Target, a DUF2642 domain-containing protein from Acidobacteriota: MEVTRALAALQPLYGKGNIEIVTQGGHRVRGIVRSMKTTQALTTPSVKVERADGEIVKIPFSSITEIINHNPPA

Starting antibody Fv, numbered sequentially along each chain: VH: QITLKESGPTLVKPTQTLTLTCTFSGFSLSTIGVFISWIRQPPGKALEWLALIYWSGYTDNNPSLKSRLTVTKDTSKNQVVLTMTNMDPVDTATYYCARMTFLIYDEYWGQGTLVTVSS VL: DIQMTQSPSSLSTSVGDRVTITCRASQGINFFLAWYQQKPGKAPKLLIYEASNLYSGVASRFSGSGSGTDFTFTISSLQPEDVATYFCQQDYETNWTFGQGTKLEIK

The predicted pose of the binder on its target:
């Protein structure tokens, strides 16, 4: 997913649970959107998702195919 | 060079509404991933996050103060405005605005403005 | 709210000494913790983000460690310019909360 599109989709989801990120190859990560910040070193733009077991999964924006919000409408 | 400055009244009476303006330069709030936060610090006490406004116009407020706070922006004037209703002496603090980003660690703070709430 | 408890509340030590400040979160916050320095009459400055990463332009004598609920901030060799109050902050959730601070002085 292109960086501008990913930011627009993920920014309102910051701190929200029940978010599912679908990646290329059909892998799915479900959890809480925690951070999109990178280290000071040159890195690929990514989202950090905390799974229910506390594991942080780092997902490059380029690998994202779909972002699903399973929460009720606000 | 990125700078921010808080402006508004330094003395407010209890029950009055506080309006603070954050005027900034060296960046635009229309820049993707940029946001402005409002933070206050009572004398000798911990910092308290108040609210933020994103480049998209989305806002979020501290839940304990949510009904009292409004944040708006005027991108053409490089300004963000905080409005806080029903001021009380416990709201006496230094108020800061800060520019932050979503993709990188890049923070710039204003100098702060002391707001005193007393009769 | 996630409560952040710092220890000690104040500390007085000598130039060249190692300084250790601790921060405890009331619940697990993974590594989503920052450390700030604040000098009198000035805005806070970010030193450490995500528990252990040094912010741009910050001296290498500053470091952080920890995850979950218990976090440590260290100054390896105290310098005169390090006299300040130091705060931890969680950014685990949108409602950011800060420690009450540790006032650091030189003997």
């Amino acid at each position: 997913m292109e960086v501008t599109r990913a930011l627009a989709a993920l920014q309102p989801l910051y701190g929200k649970g029940n978010i599912e990120i679908v990646t290329q190859g059909g892998h799915r990560v479900r959890g809480i959107v925690r951070s999109m910040k990178t280290t000071q070193a040159l890195t690929t733009p990514s989202v950090k998702v905390e799974r229910a077991d506390g594991e942080i999964v780092k997902i490059p924006f380029s690998s994202i195919t779909e972002i699903i919000n399973h929460n009720p409408p606000a | 060079q990125i700078t921010l400055k808080e402006s508004g009244p330094t003395l407010v009476k209890p029950t009055q509404t506080l309006t603070l303006t954050c005027t900034f330069s060296g960046f635009s709030l229309s820049t993707i991933g940029v946001f402005i936060s409002w933070i206050r610090q009572p004398p000798g006490k911990a910092l308290e996050w108040l609210a933020l406004i994103y480049w998209s116009g989305y806002t979020d407020n501290n839940p304990s103060l949510k009904s009292r706070l409004t944040v708006t922006k005027d991108t053409s004037k490089n300004q963000v405005v905080l409005t806080m209703t029903n001021m009380d002496p416990v709201d006496t603090a230094t108020y800061y605005c800060a520019r932050m980003t979503f993709l990188i660690y890049d923070e710039y703070w204003g100098q702060g403005t002391l707001v005193t709430v007393s009769s | 709210d996630i409560q952040m408890t710092q220890s000690p509340s104040s500390l007085s030590t000598s130039v060249g000494d190692r300084v250790t400040i601790t921060c405890r979160a009331s619940q697990g916050i993974n590594f989503f913790l920052a450390w700030y320095q604040q000098k009198p009459g000035k805005a806070p400055k970010l030193l450490i983000y995500e528990a252990s990463n040094l912010y741009s332009g910050v001296a290498s004598r500053f470091s952080g460690s920890g995850s979950g609920t218990d976090f440590t901030f260290t100054i390896s060799s105290l310098q005169p310019e390090d006299v300040a109050t130091y705060f931890c902050q969680q950014d685990y959730e949108t409602n950011w909360t800060f420690g009450q601070g540790t006032k650091l002085e030189i003997k």

All structures and outcomes here are predictions from a structural model, plausible but not verified by measurement.

The first candidate carries VH Y105→D in CDR-H3, and the predicted effect is neutral. The tyrosine rests against target K37 and T38, whereas the aspartate finds no lasting partner. New contacts elsewhere, including a hydrogen bond from VL E50 to target S35, may offset the loss. The starting design remains the parent sequence, the one on which further mutations are made.

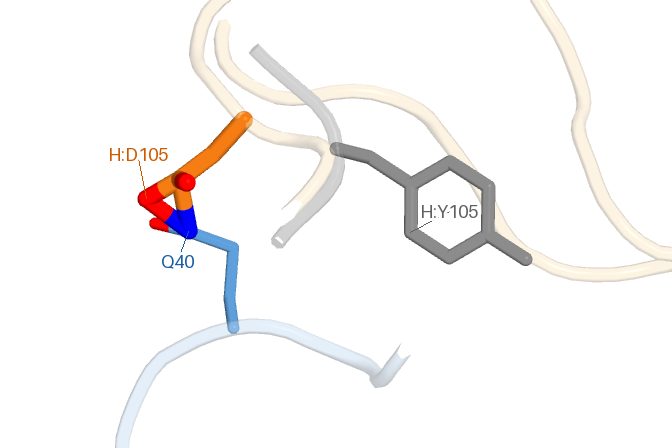
VH Y105→D near target Q40, with the old binder laid onto the new pose, the old side chain gray, the new one orange and the target blue. Here and below, any dashes link polar atoms that lie close in one sampled model; the description keeps to bonds found in a majority of the models.

VL D91→F, Y92→E and E93→Q, all in CDR-L3, give a far poorer predicted binder. In the parent sequence, the VL D91 backbone hydrogen-bonds to target Y14, VL Y92 lies against and hydrogen-bonds to target R34 and E50, and VL E93 grazes that arginine. The candidate cannot be placed reliably, so repulsion between the new glutamate and target E50 is only a possible cause.

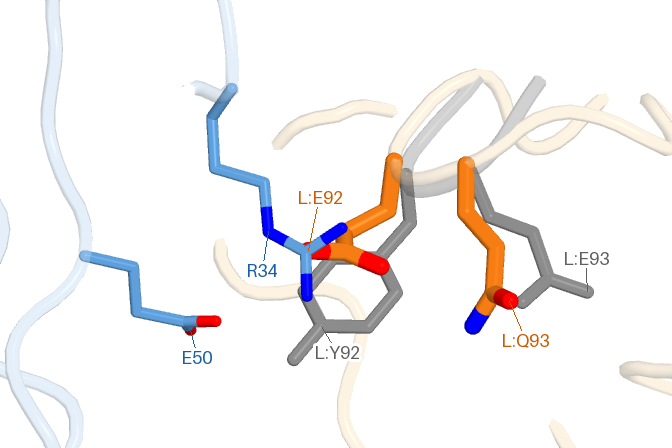
VL Y92→E and E93→Q, laid onto the earlier pose, beside target R34 and E50.

Combining VH F102→Y with VL N30→G and L54→I is predicted to weaken binding greatly. VH F102 sits against target Q11, Y14 and M36, while VL L54 has no regular partner. VL N30 hydrogen-bonds to target E50 and the backbone of target G54, using an amide that glycine lacks. That loss may matter, but there is no dependable pose to check it against.

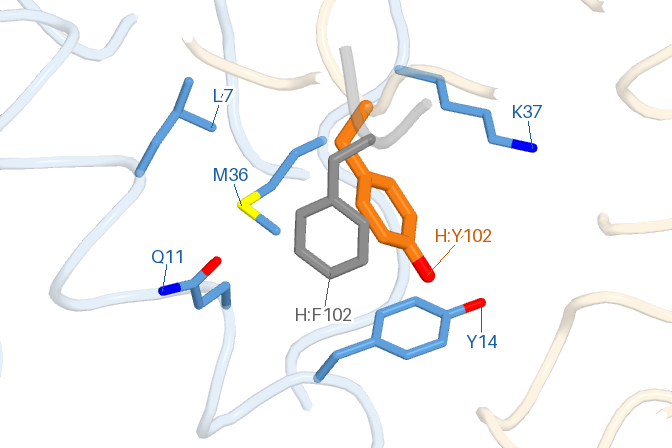
VH F102→Y among target L7, Q11, Y14, M36 and K37.

With VL T94→L in CDR-L3, the candidate is a better predicted binder. Threonine hardly reaches target Y14, but leucine settles against it, probably because a longer nonpolar side chain covers the ring better. VL W96 also gains a hydrogen bond to that tyrosine, and VL F32 meets target K48. This becomes the parent sequence.

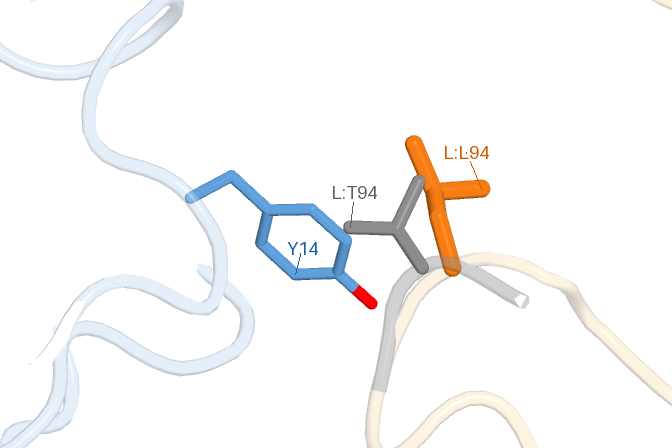
VL T94→L beside target Y14.

The next candidate, VH I32→T and Y105→N with VL L94→F, is far inferior by the score. VH T32 keeps target L7 but loses T4, and VH N105 keeps target K37 but loses both packing and a backbone hydrogen bond at T38. VL F94 still covers target Y14. The smaller VH side chains may be the cost, which a new salt bridge from VL D91 to target K37 does not repay.

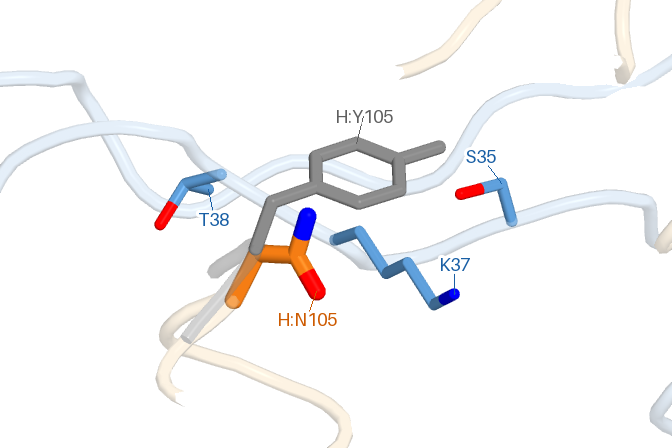
VH Y105→N with target S35, K37 and T38.

For VL E50→Y in CDR-L2, the predicted effect is negative. The glutamate forms a salt bridge with target K48, while the tyrosine only brushes target T39 and K48. VL F31 and F32 lose their hold on the lysine too, suggesting that the charge pair also positions it against these rings.

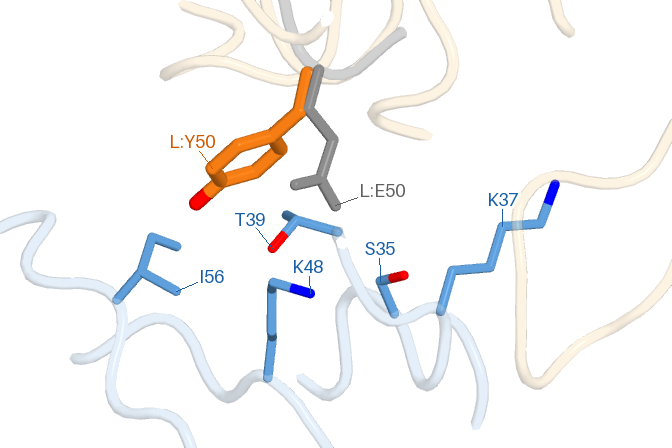
VL E50→Y near target S35, K37, T39, K48 and I56.

Together, VH Y54→R and F102→E are predicted to strengthen binding greatly. In CDR-H2, the arginine lies against target Q11 as the tyrosine did. In CDR-H3, the glutamate keeps target L7, gives up packing with Q11 and M36, and makes a backbone-to-backbone hydrogen bond with target K37. VL Y55 also reaches target Q40. The loop may sit better without the bulky ring, although this pair does not separate the two contributions. Both mutations enter the parent sequence.

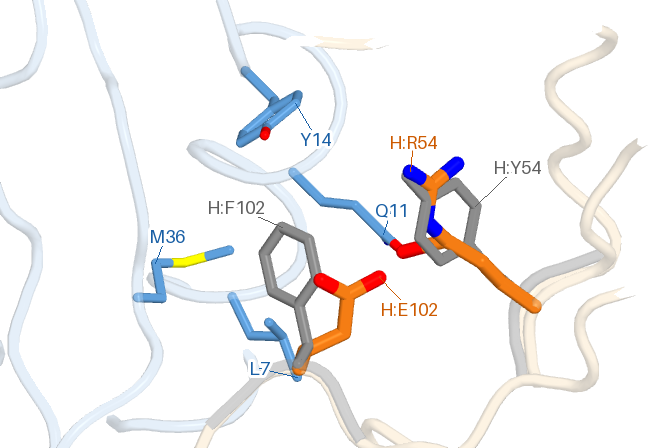
VH F102→E and Y54→R with target L7, Q11, Y14 and M36.

VH L103→F and Y105→L, with framework mutation VL Y49→F, make a much poorer predicted binder. VH L103 fits against target L7 and F61, and phenylalanine trades the latter for target M36, perhaps because its ring fits that hydrophobic patch differently. VH L105 loses packing with target T38, and its backbone hydrogen bond moves there from target Q40. VL F49 keeps target T39 and adds T38. No one mutation can be singled out.

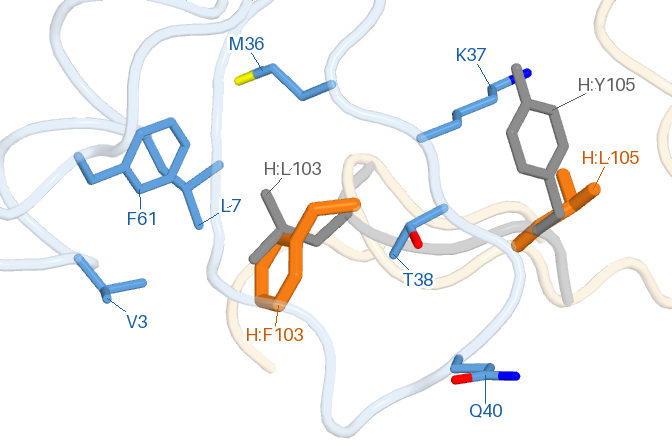
VH L103→F and Y105→L among target L7, M36, K37, T38, Q40 and F61.

The predicted effect of VH I32→F with VL F31→D and Y92→V is strongly negative. VH F32 spreads across target V3, T4 and L7, but VL D31 abandons target K48 and I56. VL V92 still touches target R34, without the tyrosine's hydrogen bonds to target R34 and E50. Losing both VL rings probably outweighs the wider VH contact and a new salt bridge between VL E93 and target R34.

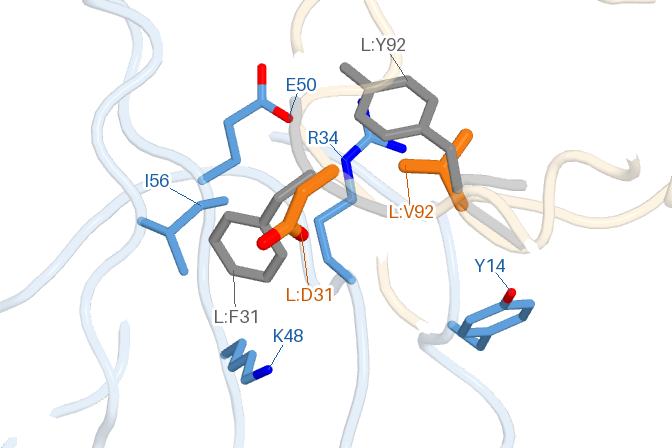
VL Y92→V and F31→D with target Y14, R34, K48, E50 and I56.

A candidate bearing VH I32→V, R54→T and T101→Q is superior by the score. The new residues make only glancing contact: valine with target T4 and L7, threonine with target Q11, and glutamine with target K37. Nearby, VH W55 gains target T4, and VH Y58 gains target Q11 and P12. Smaller side chains at VH 32 and 54 may let these CDR-H2 rings approach the helical surface. All three mutations are carried into the parent sequence.

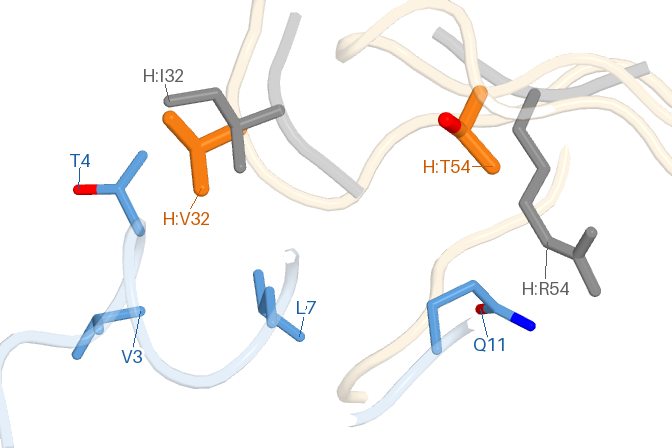
VH I32→V and R54→T beside target V3, T4, L7 and Q11.

On its own, VH E102→Y is predicted to weaken binding. Tyrosine retains target Q11 and the backbone bond to K37, but exchanges target L7 for M36. Further along CDR-H3, VH I104 and Y105 both lose contact with target T39, so the ring may disturb how the rest of the loop lies.

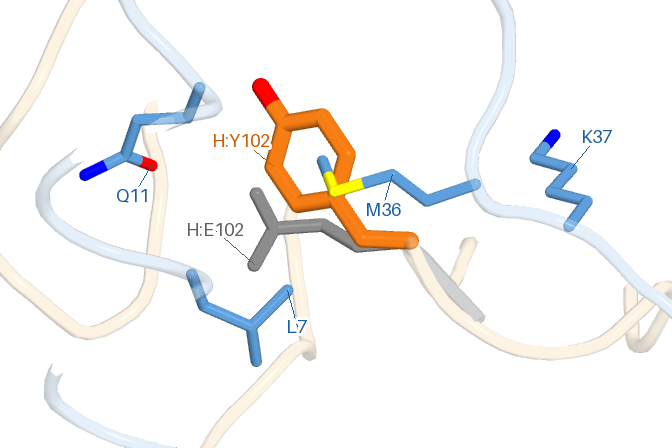
VH E102→Y with target L7, Q11, M36 and K37.

VH Y105→N plus VL N30→T and Y55→W is far inferior by the score. In the parent sequence, VH Y105 runs along target K37 to T39, VL N30 hydrogen-bonds to target E50 and G54, and VL Y55 leans on target Q40. Several attachment points thus change at once, and the resulting pose is too uncertain to show which matters.

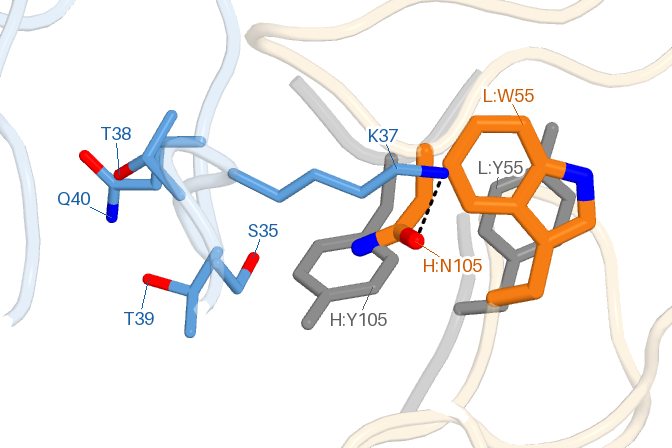
VH Y105→N and VL Y55→W near target S35, K37, T38, T39 and Q40.

Pairing VH Y58→F with VH L103→D yields a far poorer predicted binder. The first mutation removes only a hydroxyl from the ring facing target Q11 and P12. The second puts a charge where leucine nestles against target L7, P45 and F61. Burying a carboxylate there seems the likelier problem, though no reliable pose emerges to confirm it.

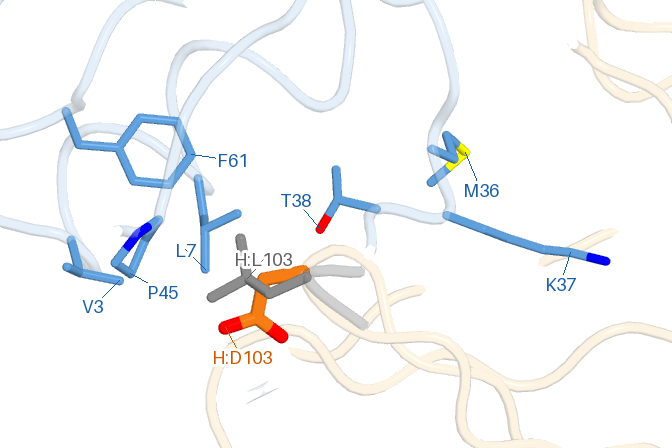
VH L103→D among target V3, L7, M36, T38, P45 and F61.

Shortening the acid, VH E102→D, has a large negative predicted effect. Aspartate hydrogen-bonds to target Q11 and touches M36, but loses target L7 and the backbone bond to K37. VH I104 and Y105 again let go of target T39. Since the charge is unchanged, glutamate's extra methylene appears important to seating the loop.

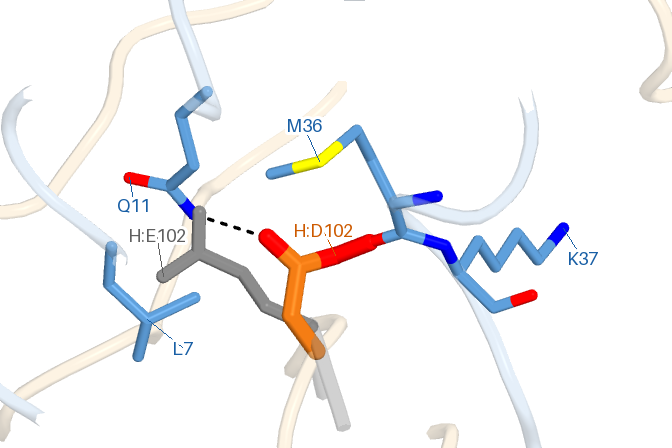
VH E102→D beside target L7, Q11, M36 and K37.

VH Q101→L and E102→L, joined by VL F31→E, are predicted to weaken binding sharply. VH 101 still only skims target K37. VH L102 contacts target L7, Q11 and M36, but its backbone bond shifts from target K37 to T38, and the loop's contacts with target T39 drop away. VL E31 swaps packing against target K48 and I56 for a salt bridge to the lysine. Either the altered backbone pairing or the missing ring could be responsible.

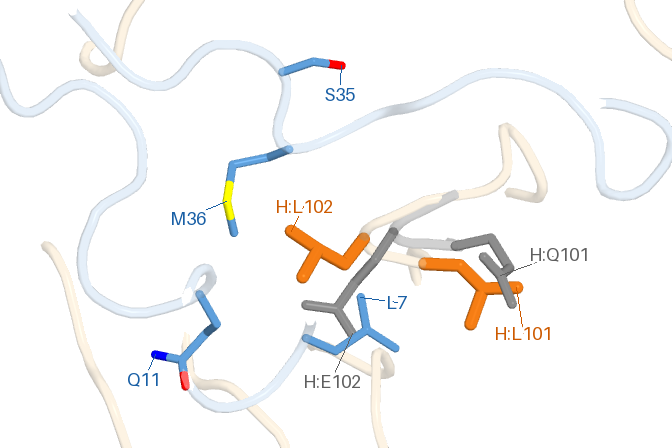
VH E102→L and Q101→L with target L7, Q11, S35 and M36.

In CDR-H1, VH V32→N and G33→V leave the candidate inferior by the score. Asparagine loses the light touch on target T4 and L7, and the new valine engages target L7 no more than glycine does. Backbone hydrogen bonds from VH Y105 to target T39 and from VL S56 to target Q40 also disappear. The small local changes do not readily explain the result.

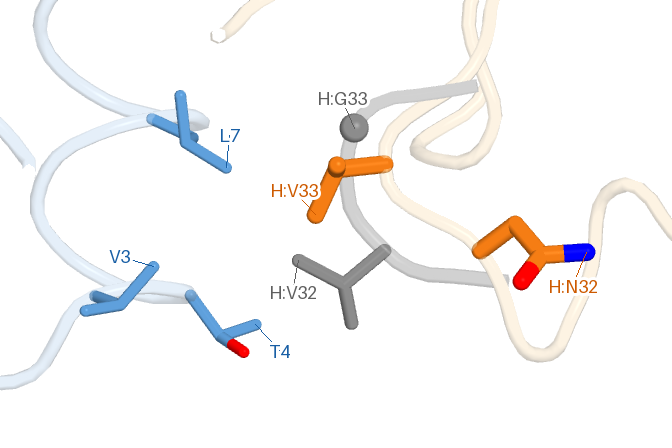
VH V32→N and G33→V near target V3, T4 and L7.

VH E102→F, which restores the starting residue, gives a much poorer predicted binder. The backbone bond to target K37 and the contact with Q11 survive, but target L7 is released. VH L103, I104 and Y105 lose packing with target P45, T39 and T38, respectively. This isolates the value of glutamate in the current parent sequence and suggests that the backbone bond alone does not account for it.

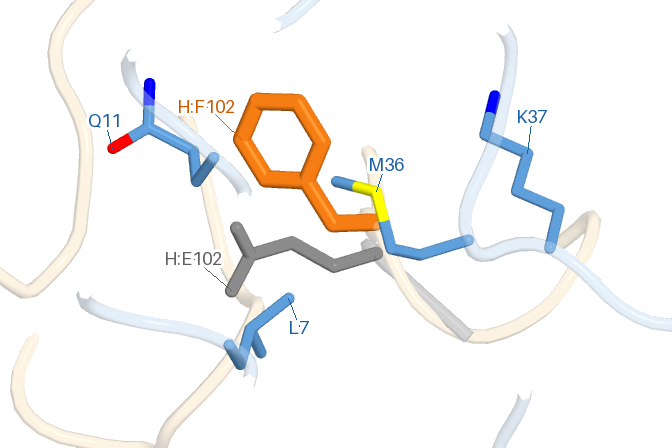
VH E102→F among target L7, Q11, M36 and K37.

With VH Y58→I and VL Y92→E and L94→R, the predicted effect is strongly negative. VH I58 keeps target Q11 but loses P12, while VL R94 still lies against target Y14. VL E92 forms a salt bridge with target R34, yet sits close to the like charge of target E50, which also loses its hydrogen bond from VL N30. A neutral tyrosine plausibly serves this oppositely charged pair better than an acid can.

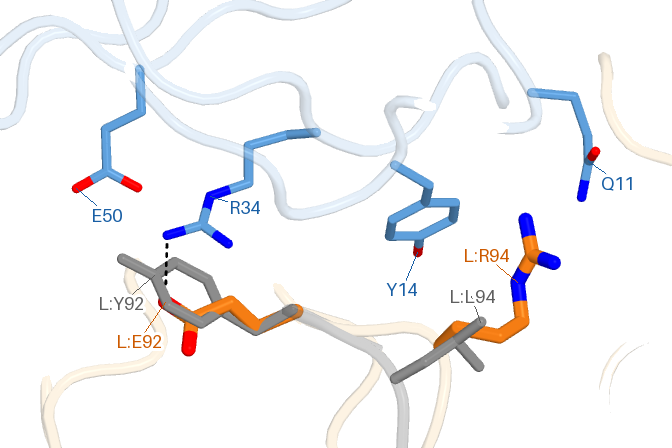
VL Y92→E and L94→R with target Q11, Y14, R34 and E50.

The best design overall carries VH I32→V, Y54→T, T101→Q and F102→E with VL T94→L. It is a far better predicted binder than the start, and its interface is modelled with confidence.

Final sequence: VH: QITLKESGPTLVKPTQTLTLTCTFSGFSLSTVGVFISWIRQPPGKALEWLALITWSGYTDNNPSLKSRLTVTKDTSKNQVVLTMTNMDPVDTATYYCARMQELIYDEYWGQGTLVTVSS VL: DIQMTQSPSSLSTSVGDRVTITCRASQGINFFLAWYQQKPGKAPKLLIYEASNLYSGVASRFSGSGSGTDFTFTISSLQPEDVATYFCQQDYELNWTFGQGTKLEIK

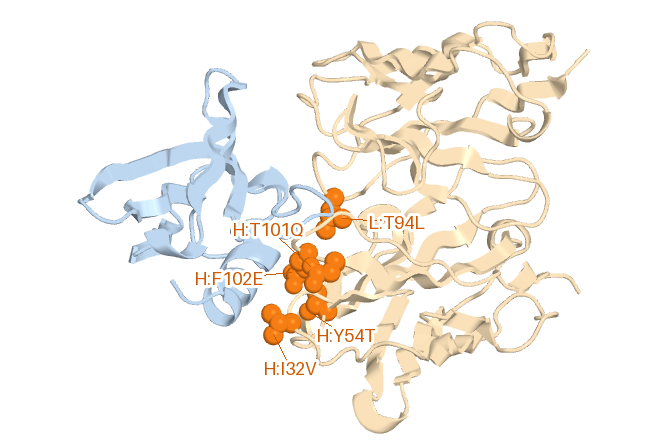
The whole final complex, with the target pale blue, the binder pale orange and the side chains that differ from the start as orange spheres.

The predictions favor a binder whose CDR-H3 pairs its backbone with target K37 to T39. Glutamate is preferred at VH 102, where aspartate, tyrosine and phenylalanine each do worse as single mutations. Leucine at VH 103 suits the hydrophobic patch of target L7, P45 and F61. Tyrosine at VH 105 follows the target loop, although aspartate is tolerated in the starting design. Along target T4 to P12, the favored arrangement has aromatic VH W55 and Y58, with small residues at VH 32 and 54.

In VL, the predictions favor leucine at 94 against target Y14 and glutamate at 50 opposite target K48. They also support keeping the VL F31 and F32 rings over target K48 and I56, the VL N30 amide at target E50 and G54, and VL Y92 across target R34 and E50, though this rests on contacts and combined mutations. The changes to avoid are those that put a charge in the hydrophobic patch, bring an acid close to target E50, strip away the VL rings, or pull CDR-H3 off target T39.